# Antibody Fv variants against a Fructobacillus acetyltransferase

Target acetyltransferase: MTITAKPGFFYYEQDGEKMGEVSYLTEDHGQVFTLYHTYVDPSLRGQNIAKNLVDAVVEKARNENKKVRPACRYAAVLFRRFPDDYADVALPAAEGHNKDSSAT

Starting Fv, with heavy chain (HC) and light chain (LC) each numbered sequentially: VH: EVQLLESGGGLVQPGGSLRLSCAASGFTFRKYTMSWVRQAPGKGLEWVSSIIAYTDEIYYADSVKGRFTISRDNSKNTLYLQMNSLRAEDTAVYYCARAADLSFSIHNAFGVWGQGTTVTVSS VL: QAVLTQPASLSASPGASASLTCTLRSGIPVGDRIIYWYQQKPGSPPQYLLRYYDDSYKQQGSGVPSRFSGSKDASANAGILLISGLQSEDEADYYCMIARFDSAVFGGGTKLTVL

Co-folded model of the target and the binder:
């Protein structure tokens, strides 16, 4: 499985097509990654792609001595479900910053 | 060749409504995040709204939340902006913009711009 | 405090270089952001010029001459658009932009005059 790093996101490609992406921004004077978006193509459901993408952000945070704020639904659920795996980086979940416009 | 053509601008009274359209051609529309950016007369650029490729997740500037609705119809290659409860400060040229790269987030350049459509909100 | 600050105007001579600054608010380190640049000539829509994160991640917009380049000044917390070999056609408004997690934010713009 090939995950590519770019500033502010990691993505997964299959046959030249971007099929998944996780997005983050630095906050708190560079000390926190706010992980605000996760997408995986529905055809890849059940292949652990979304978890691998989130884990790439987590590993980058570990290497840089930063914390991760799960600001998207998938990441918040993942951190809550496996708290021991993320205890070293996890901050409390934040409200989703990419809320659907239909809620306005 | 990539083309974006806005329409639907005009003169409207405060409190009124307009619907802007952006007809897209020359690329696979559904693959790209699409945005609206506006420019008031003599002023700078202001991002208004974006709708993310595939997921249709939507973001709005605080100045338009609750009044404007962005949408897209991938079968017609068309982006829309429904503008309600218009105010004088909404007077601007409205540009349709396509992301420079494929991305599933707002983190992208506005790579292609239309010519704009003018909205004037005046009594 | 504005998220991005640009000087309102800048003048430079033909053939010289102009260095346009885009200063980020103190809570947003420039090293953590991709800085996007746009050019707008009078009566025309904006045009994407380039983006700059660092030398390993940057992109020139389609058809944009190589005399336009991006960089950063970490000590000033600023993105830089450098225009070398200034030509009269470079007289325009220049906007920087960054993404935030729920928005895109433009600077106020700099009017470049080539005298």
């Amino acid at each position: 499985m090939t995950i590519t790093a770019k500033p502010g996101f990691f993505y997964y490609e299959q046959d030249g097509e971007k099929m998944g992406e996780v997005s983050y921004l630095t906050e708190d004077h560079g000390q926190v990654f706010t992980l605000y978006h996760t997408y995986v193509d529905p055809s890849l459901r059940g292949q652990n792609i979304a978890k691998n993408l989130v884990d790439a952000v987590v590993e980058k945070a570990r290497n840089e001595n930063k914390k991760v704020r799960p600001a998207c639904r998938y990441a918040a659920v993942l951190f809550r479900r496996f708290p021991d795996d993320y205890a070293d980086v996890a901050l409390p979940a934040a409200e989703g910053h990419n809320k659907d416009s239909s809620a306005t | 060749e990539v083309q974006l053509l806005e329409s639907g601008g005009g003169l409207v009274q405060p409190g009124g409504s307009l619907r802007l359209s952006c007809a897209a051609s020359g690329f696979t529309f559904r693959k790209y995040t699409m945005s609206w950016v506006r420019q008031a007369p003599g002023k700078g650029l202001e991002w208004v709204s974006s709708i993310i490729a595939y997921t249709d997740e939507i973001y709005y500037a605080d100045s338009v939340k609750g009044r404007f609705t962005i949408s897209r119809d991938n079968s017609k290659n068309t982006l829309y902006l429904q503008m309600n409860s218009l105010r004088a400060e909404d007077t601007a040229v409205y540009y349709c913009a396509r992301a420079a790269d494929l991305s599933f987030s707002i983190h992208n350049a506005f790579g292609v711009w239309g010519q704009g459509t003018t909205v004037t909100v005046s009594s | 405090q504005a998220v991005l600050t640009q000087p309102a105007s800048l003048s430079a001579s033909p053939g010289a270089s102009a260095s346009l600054t885009c200063t980020l608010r103190s809570g947003i380190p420039v090293g953590d952001r991709i800085i996007y640049w746009y050019q707008q000539k009078p009566g025309s829509p904006p045009q994407y010029l380039l983006r700059y994160y660092d030398d390993s991640y940057k992109q020139q917009g389609s058809g944009v001459p190589s005399r336009f380049s991006g960089s950063k000044d970490a000590s000033a917390n600023a993105g830089i658009l450098l225009i070398s070999g200034l030509q009269s056609e470079d007289e325009a408004d220049y906007y920087c932009m960054i993404a935030r997690f729920d928005s895109a934010v433009f600077g106020g713009g700099t009017k470049l005059t080539v005298l």

All structures here were modelled, so every effect on binding is a prediction rather than a measurement.

## Mutant 1

HC serine 103 to arginine, together with LC tyrosine 57 to phenylalanine, left computed binding about level. Arg103 turned a hydrogen bond with target Glu21 into a salt bridge and reached target Phe9 and Ser23, but HC Ser105 lost its own bond to Ser23, possibly offsetting the gain. Phe57 lay against target Lys6 and Pro7, as tyrosine had. The starting design remained the current lead.

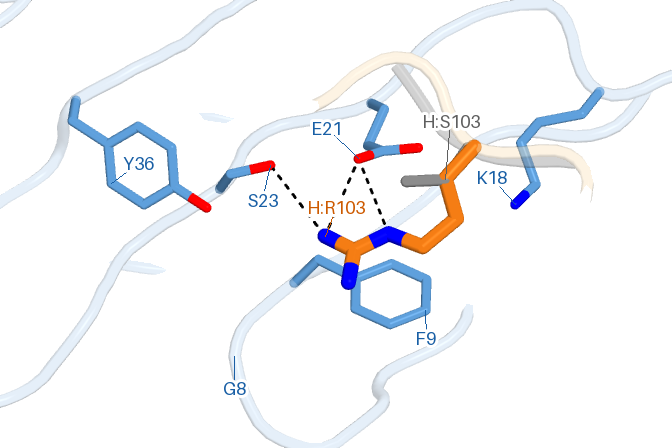
HC serine 103 (gray) to arginine (orange), with target residues in blue, including Phe9, Glu21 and Ser23. Throughout, dashed lines are the polar contacts of just the one model drawn; the text follows the consensus of the predictions, so the two can differ.

## Mutant 2

With LC aspartate 102 to tyrosine, the modelled interface improved. In CDR-L3, aspartate had only grazed target His97, whereas tyrosine packed against target Tyr36 and hydrogen-bonded to its backbone. The longer aromatic side chain probably reached surface that a short carboxylate could not. HC His107 also gained contact with target Gly8. This mutant became the current lead.

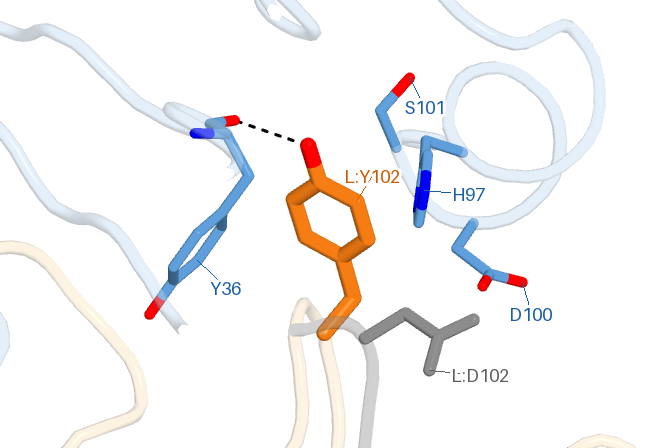
LC aspartate 102 to tyrosine, with target Tyr36 and His97.

## Mutant 3

LC glycine 27 to histidine plus LC arginine 33 to histidine gave a poorer predicted binder, and both CDR-L1 replacements were dropped. Arg33 had rested on target Leu25 and hydrogen-bonded to the backbone and side chain of target Thr26; the shorter His33 merely brushed Leu25. Position 27 stayed marginal, and LC Pro29 lost its packing with target His29. Removing the arginine seemed the likelier cause, though it was not tested alone.

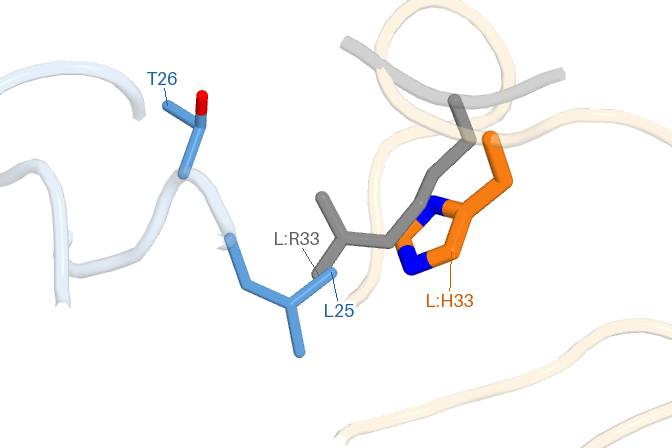
LC arginine 33 to histidine, with target Leu25 and Thr26.

## Mutant 4

Changing LC tyrosine 102 to isoleucine sent computed binding down. Isoleucine still met target Tyr36 but, lacking a hydroxyl, made no hydrogen bond to its backbone. Neighbouring LC Phe101 also came away from target Leu25 and Glu27. Hydrophobic contact alone apparently could not substitute for tyrosine's ring and polar tip, so Tyr102 stayed.

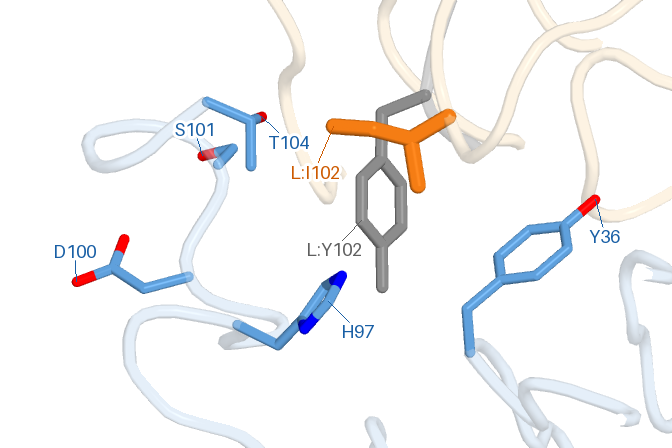
LC tyrosine 102 to isoleucine, with target Tyr36 and His97.

## Mutant 5

HC glutamate 57 to leucine was predicted to bind about as well as the current lead. This CDR-H2 position gave up its hydrogen bond to target His37 but kept packing against it, suggesting that the bond added little net benefit. The replacement was not carried forward.

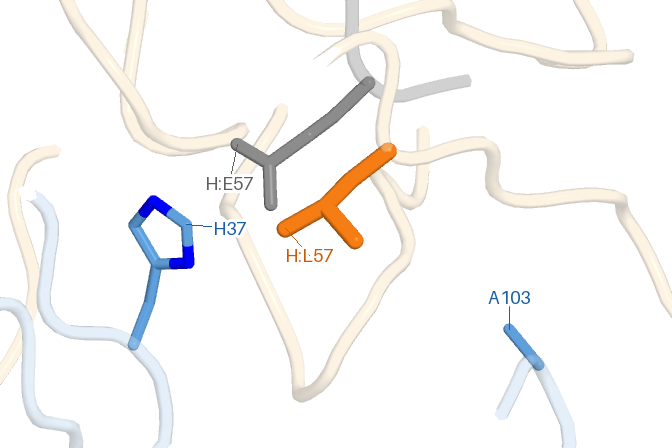
HC glutamate 57 to leucine, with target His37 and Ala103.

## Mutant 6

When HC isoleucine 58 to asparagine was paired with LC aspartate 32 to phenylalanine, the modelled interface deteriorated. Asn58 lost isoleucine's faint contact with the target's C-terminal tail. Phe32 lay against target Thr26 and Gly30 but could not reproduce aspartate's hydrogen bond to Thr26, and LC Arg33 lost its bond to that side chain too. The polar losses may have outweighed the added packing. Neither replacement was kept.

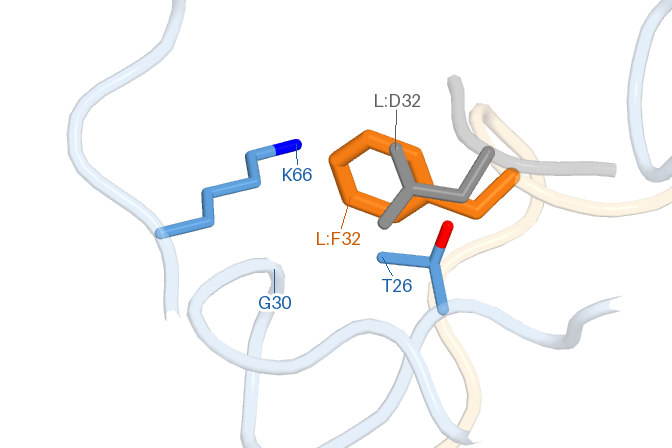
LC aspartate 32 to phenylalanine, with target Thr26, Gly30 and Lys66.

## Mutant 7

The mutant carrying LC tyrosine 53 to isoleucine was predicted to bind far more weakly and was set aside. Both side chains contacted target Pro7 from CDR-L2. Elsewhere, HC His107 left target Gly8, and LC Arg33 lost a hydrogen bond to target Thr26. Aromatic faces often stack well on proline, which may matter here, but the contacts did not explain so large a drop.

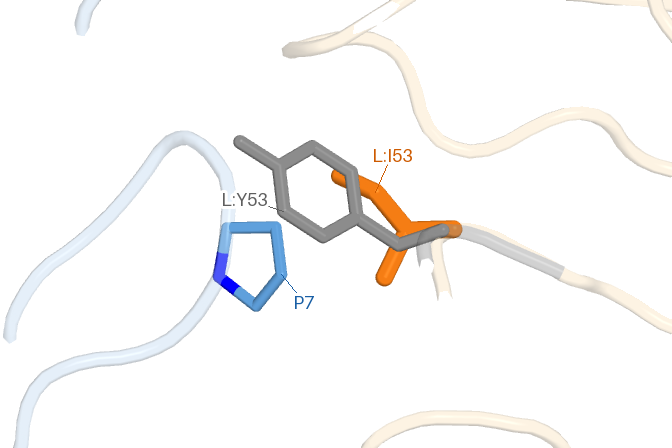
LC tyrosine 53 to isoleucine, with target Pro7.

## Mutant 8

LC isoleucine 34 to tryptophan produced a better predicted binder, which became the current lead. Tryptophan preserved this CDR-L1 position's packing on target Pro7 and added a hydrogen bond to the proline's backbone. An indole offers both a broad face and an NH donor, a plausible match for a proline ring and its carbonyl. HC His107 meanwhile shifted from target Gly8 to Phe9, and HC Phe104 lost contact with target Gly20.

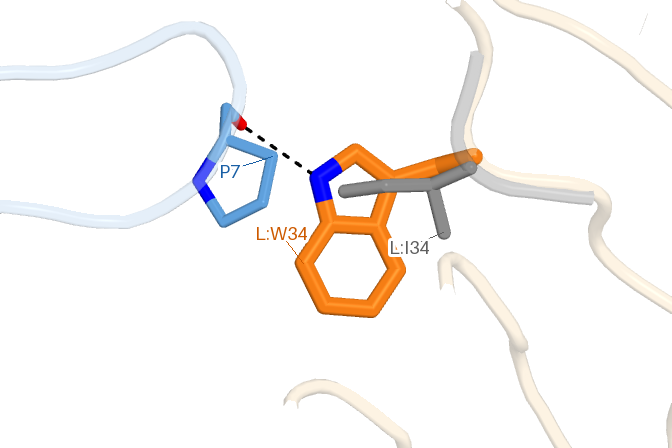
LC isoleucine 34 to tryptophan, with target Pro7.

## Mutant 9

After HC glutamate 57 to threonine and LC proline 29 to threonine, computed binding went down. Unlike the earlier leucine, Thr57 lost steady contact with target His37, while Thr29 only skimmed target His29, where proline had packed. LC Asp32 and Arg33 also lost hydrogen bonds to target Thr26, although HC His107 gained one to target Tyr36. Either replacement could have been responsible, and both were discarded.

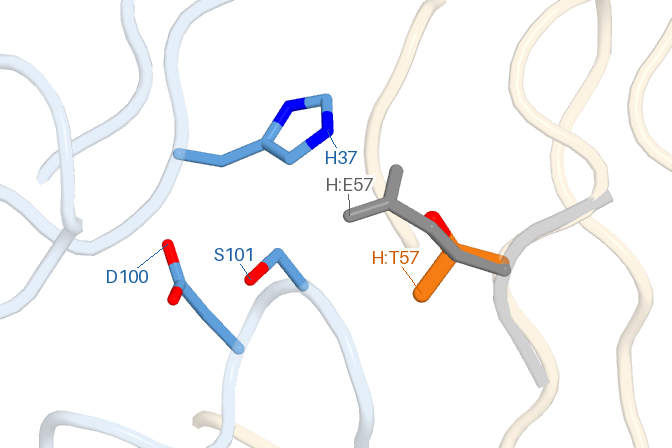
HC glutamate 57 to threonine, with target His37, Asp100 and Ser101.

## Mutant 10

HC histidine 107 to tyrosine, in CDR-H3, was predicted to bind worse. Tyrosine retained histidine's contacts with target Phe9 and Leu25 and added Gly8, while HC Phe104 regained target Gly20. These gains did not account for the decline, a reminder that more contact need not mean a better fit. His107 was retained.

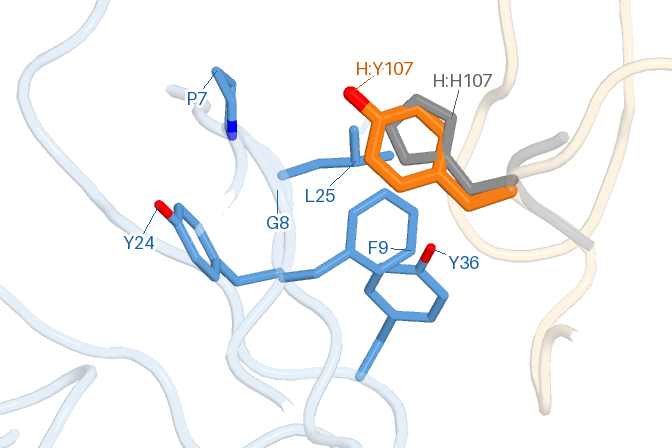
HC histidine 107 to tyrosine, with target Gly8, Phe9 and Leu25.

## Mutant 11

Combining LC tryptophan 34 to tyrosine with LC tyrosine 102 to isoleucine made the modelled interface deteriorate sharply. Tyr34 scarcely reached target Pro7 and lost the backbone hydrogen bond, while Ile102 still packed against target Tyr36. Bonds from LC Asp32 and Arg33 to target Thr26 also disappeared. Isoleucine had already been unfavourable alone, and losing the indole probably added to the cost. The current lead was unchanged.

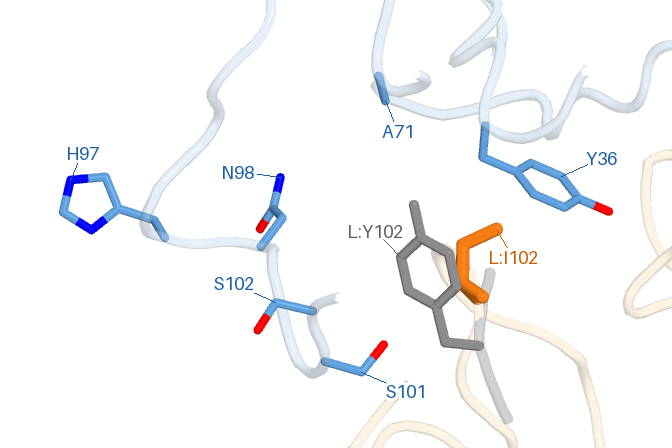
LC tyrosine 102 to isoleucine, with target Tyr36, Ala71 and His97.

## Mutant 12

HC serine 105 to lysine yielded a poorer predicted binder and was not adopted. The CDR-H3 serine had hydrogen-bonded to target Ser23 and touched target His37. Lysine instead lay along target Phe9 and Glu21, with a backbone hydrogen bond to Glu21 but no salt bridge. A long, charged side chain may be hard to accommodate so close to the target's strands.

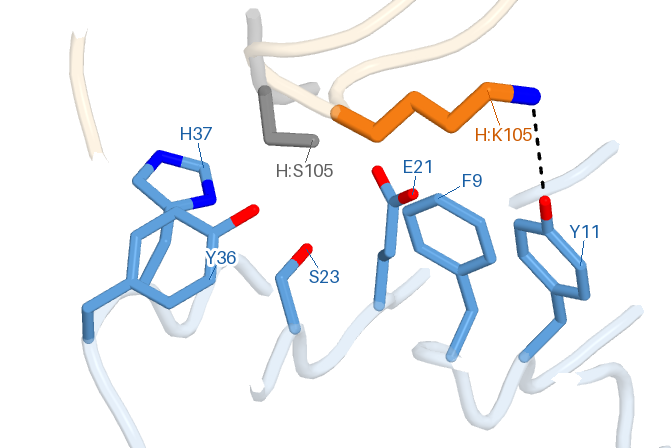
HC serine 105 to lysine, with target Phe9, Glu21, Ser23 and His37.

## Mutant 13

With LC proline 29 to arginine and LC phenylalanine 101 to valine, computed binding went up. Arg29 kept the packing against target His29 and added a hydrogen bond to its backbone. The smaller Val101 held target Leu25, Thr34 and Tyr36 but released Glu27 and His97. HC Ser105 and His107 gained hydrogen bonds to target Tyr36, while LC Asp32 lost its bond to target Thr26. The new bonds may explain the gain, but neither replacement could be credited separately. Both entered the current lead.

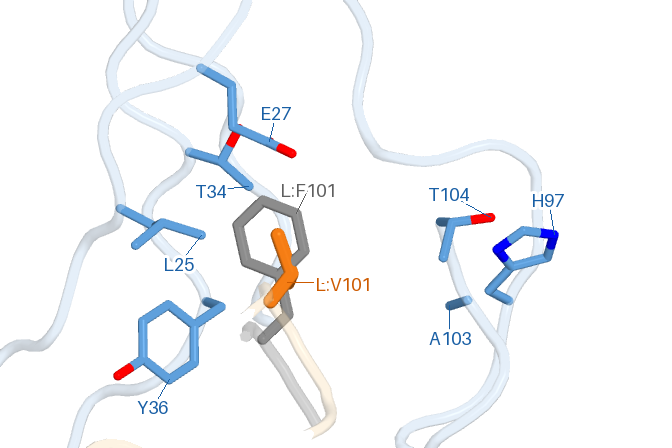
LC phenylalanine 101 to valine, with target Leu25, Glu27, Thr34 and Tyr36.

## Mutant 14

HC isoleucine 58 to threonine made no appreciable difference to predicted binding. Isoleucine had hardly touched target Lys99 and Asp100, and threonine formed a backbone hydrogen bond with target Ser102. A bond to this possibly mobile tail may be worth little. The current lead kept Ile58.

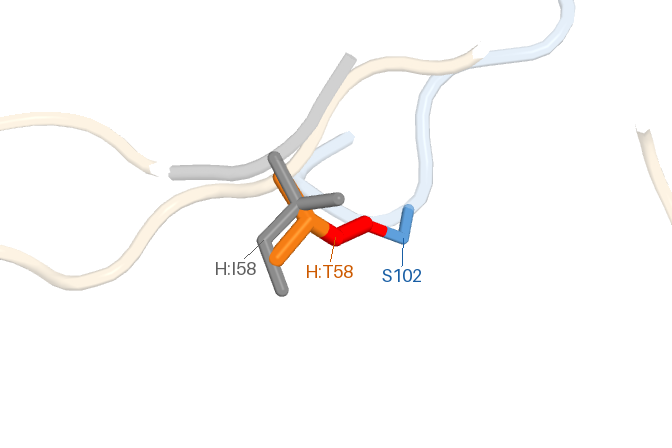
HC isoleucine 58 to threonine, with target Ser102.

## Mutant 15

LC aspartate 32 to histidine with LC valine 101 to methionine was predicted to bind far worse. His32 still met target Thr26, and Met101 still met target Leu25, Thr34 and Tyr36, but the Fv shifted on the target. HC Asp101 lost a salt bridge to target Lys6, and HC Ser105 lost its hydrogen bond to target Tyr36. The larger side chains may have displaced the binder, and neither was kept.

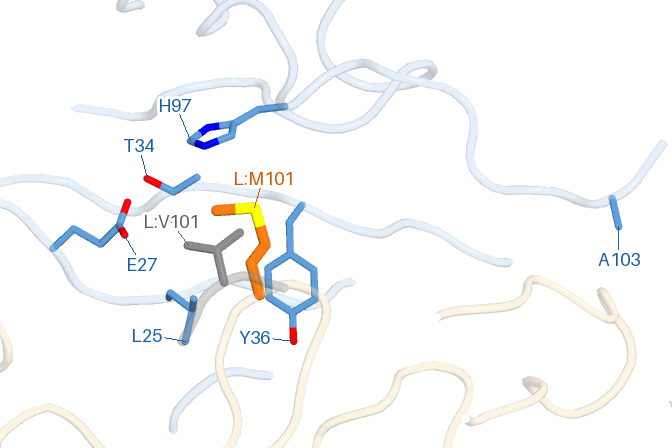
LC valine 101 to methionine, with target Leu25, Thr34 and Tyr36.

## Mutant 16

Following HC serine 105 to asparagine and LC tyrosine 102 to lysine, the modelled interface deteriorated. Asn105 exchanged serine's hydrogen bond to target Tyr36 for bonds to target Glu21 and Ser23. HC Ser103 lost its bond to Glu21, perhaps through competition, and the salt bridge from HC Asp101 to target Lys6 broke. Lys102 moved to target Gly96, whereas tyrosine had lightly touched target Tyr36 and Ala71. The two effects could not be separated, and the current lead stood.

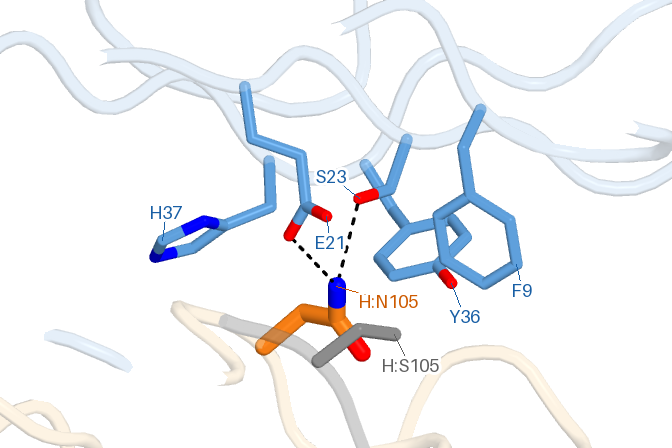
HC serine 105 to asparagine, with target Glu21, Ser23 and Tyr36.

## Mutant 17

The mutant with LC glycine 27 to glutamine and LC alanine 99 to phenylalanine was predicted to bind more tightly and became the current lead. Like their predecessors, Gln27 only grazed target His29 and Phe99 only grazed target Leu25. HC Ser105 moved its packing from target Phe9 to Tyr36, and LC Val101 lost target Leu25. The contacts offered no clear explanation, although an indirect effect on loop shape was possible.

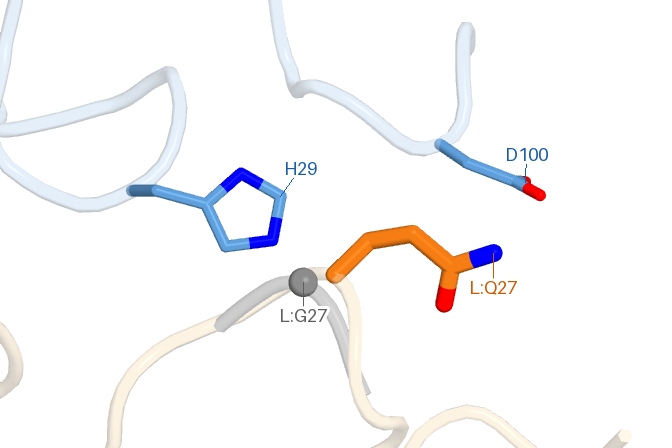
LC glycine 27 to glutamine, with target His29 and Asp100.

## Final design and what the predictions favour

Mutant 17 was the best overall and a far better predicted binder than the start. It carried LC Gln27, Arg29, Trp34, Phe99, Val101 and Tyr102 with an unchanged HC, and its interface was modelled with confidence.

Final sequence: VH: EVQLLESGGGLVQPGGSLRLSCAASGFTFRKYTMSWVRQAPGKGLEWVSSIIAYTDEIYYADSVKGRFTISRDNSKNTLYLQMNSLRAEDTAVYYCARAADLSFSIHNAFGVWGQGTTVTVSS VL: QAVLTQPASLSASPGASASLTCTLRSQIRVGDRWIYWYQQKPGSPPQYLLRYYDDSYKQQGSGVPSRFSGSKDASANAGILLISGLQSEDEADYYCMIFRVYSAVFGGGTKLTVL

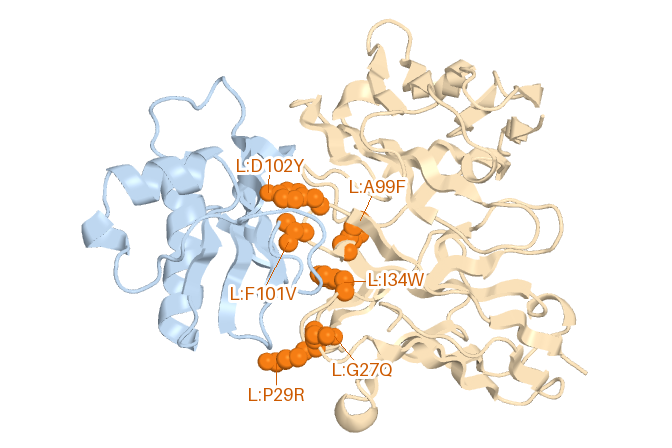
The final complex, with the target pale blue, the binder pale orange and side chains that differ from the start as orange spheres.

Along the target's strands, the predictions favour leaving CDR-H3 intact. HC Phe104 covered target Lys18, Gly20, Glu21 and Tyr39, supported by backbone hydrogen bonds from itself and HC Leu102. Compact polar side chains supplied further bonds, from HC Ser103 to target Glu21 and from HC Ser105 and His107 to target Tyr36. Outside that loop, HC Lys31 paired with target Glu17, and HC position 57 appeared to need enough reach to touch target His37, with charge optional.

Around target Pro7, the predictions favour aromatics: tryptophan at LC 34, tyrosine at LC 53 and apparently either tyrosine or phenylalanine at LC 57. Beside target Tyr36, they favour tyrosine at LC 102, with valine at LC 101 as part of its pairing with LC Arg29. From target Thr26 to Gly30, they favour polar residues that can bond to the backbone, as LC Arg29, Asp32 and Arg33 did in the final model.

The clearest replacements to avoid are isoleucine at LC 53 or 102, lysine at HC 105 and tyrosine at HC 107. Paired replacements also argue, less directly, against rings at LC 32, histidine at LC 33, tyrosine at LC 34 and methionine at LC 101.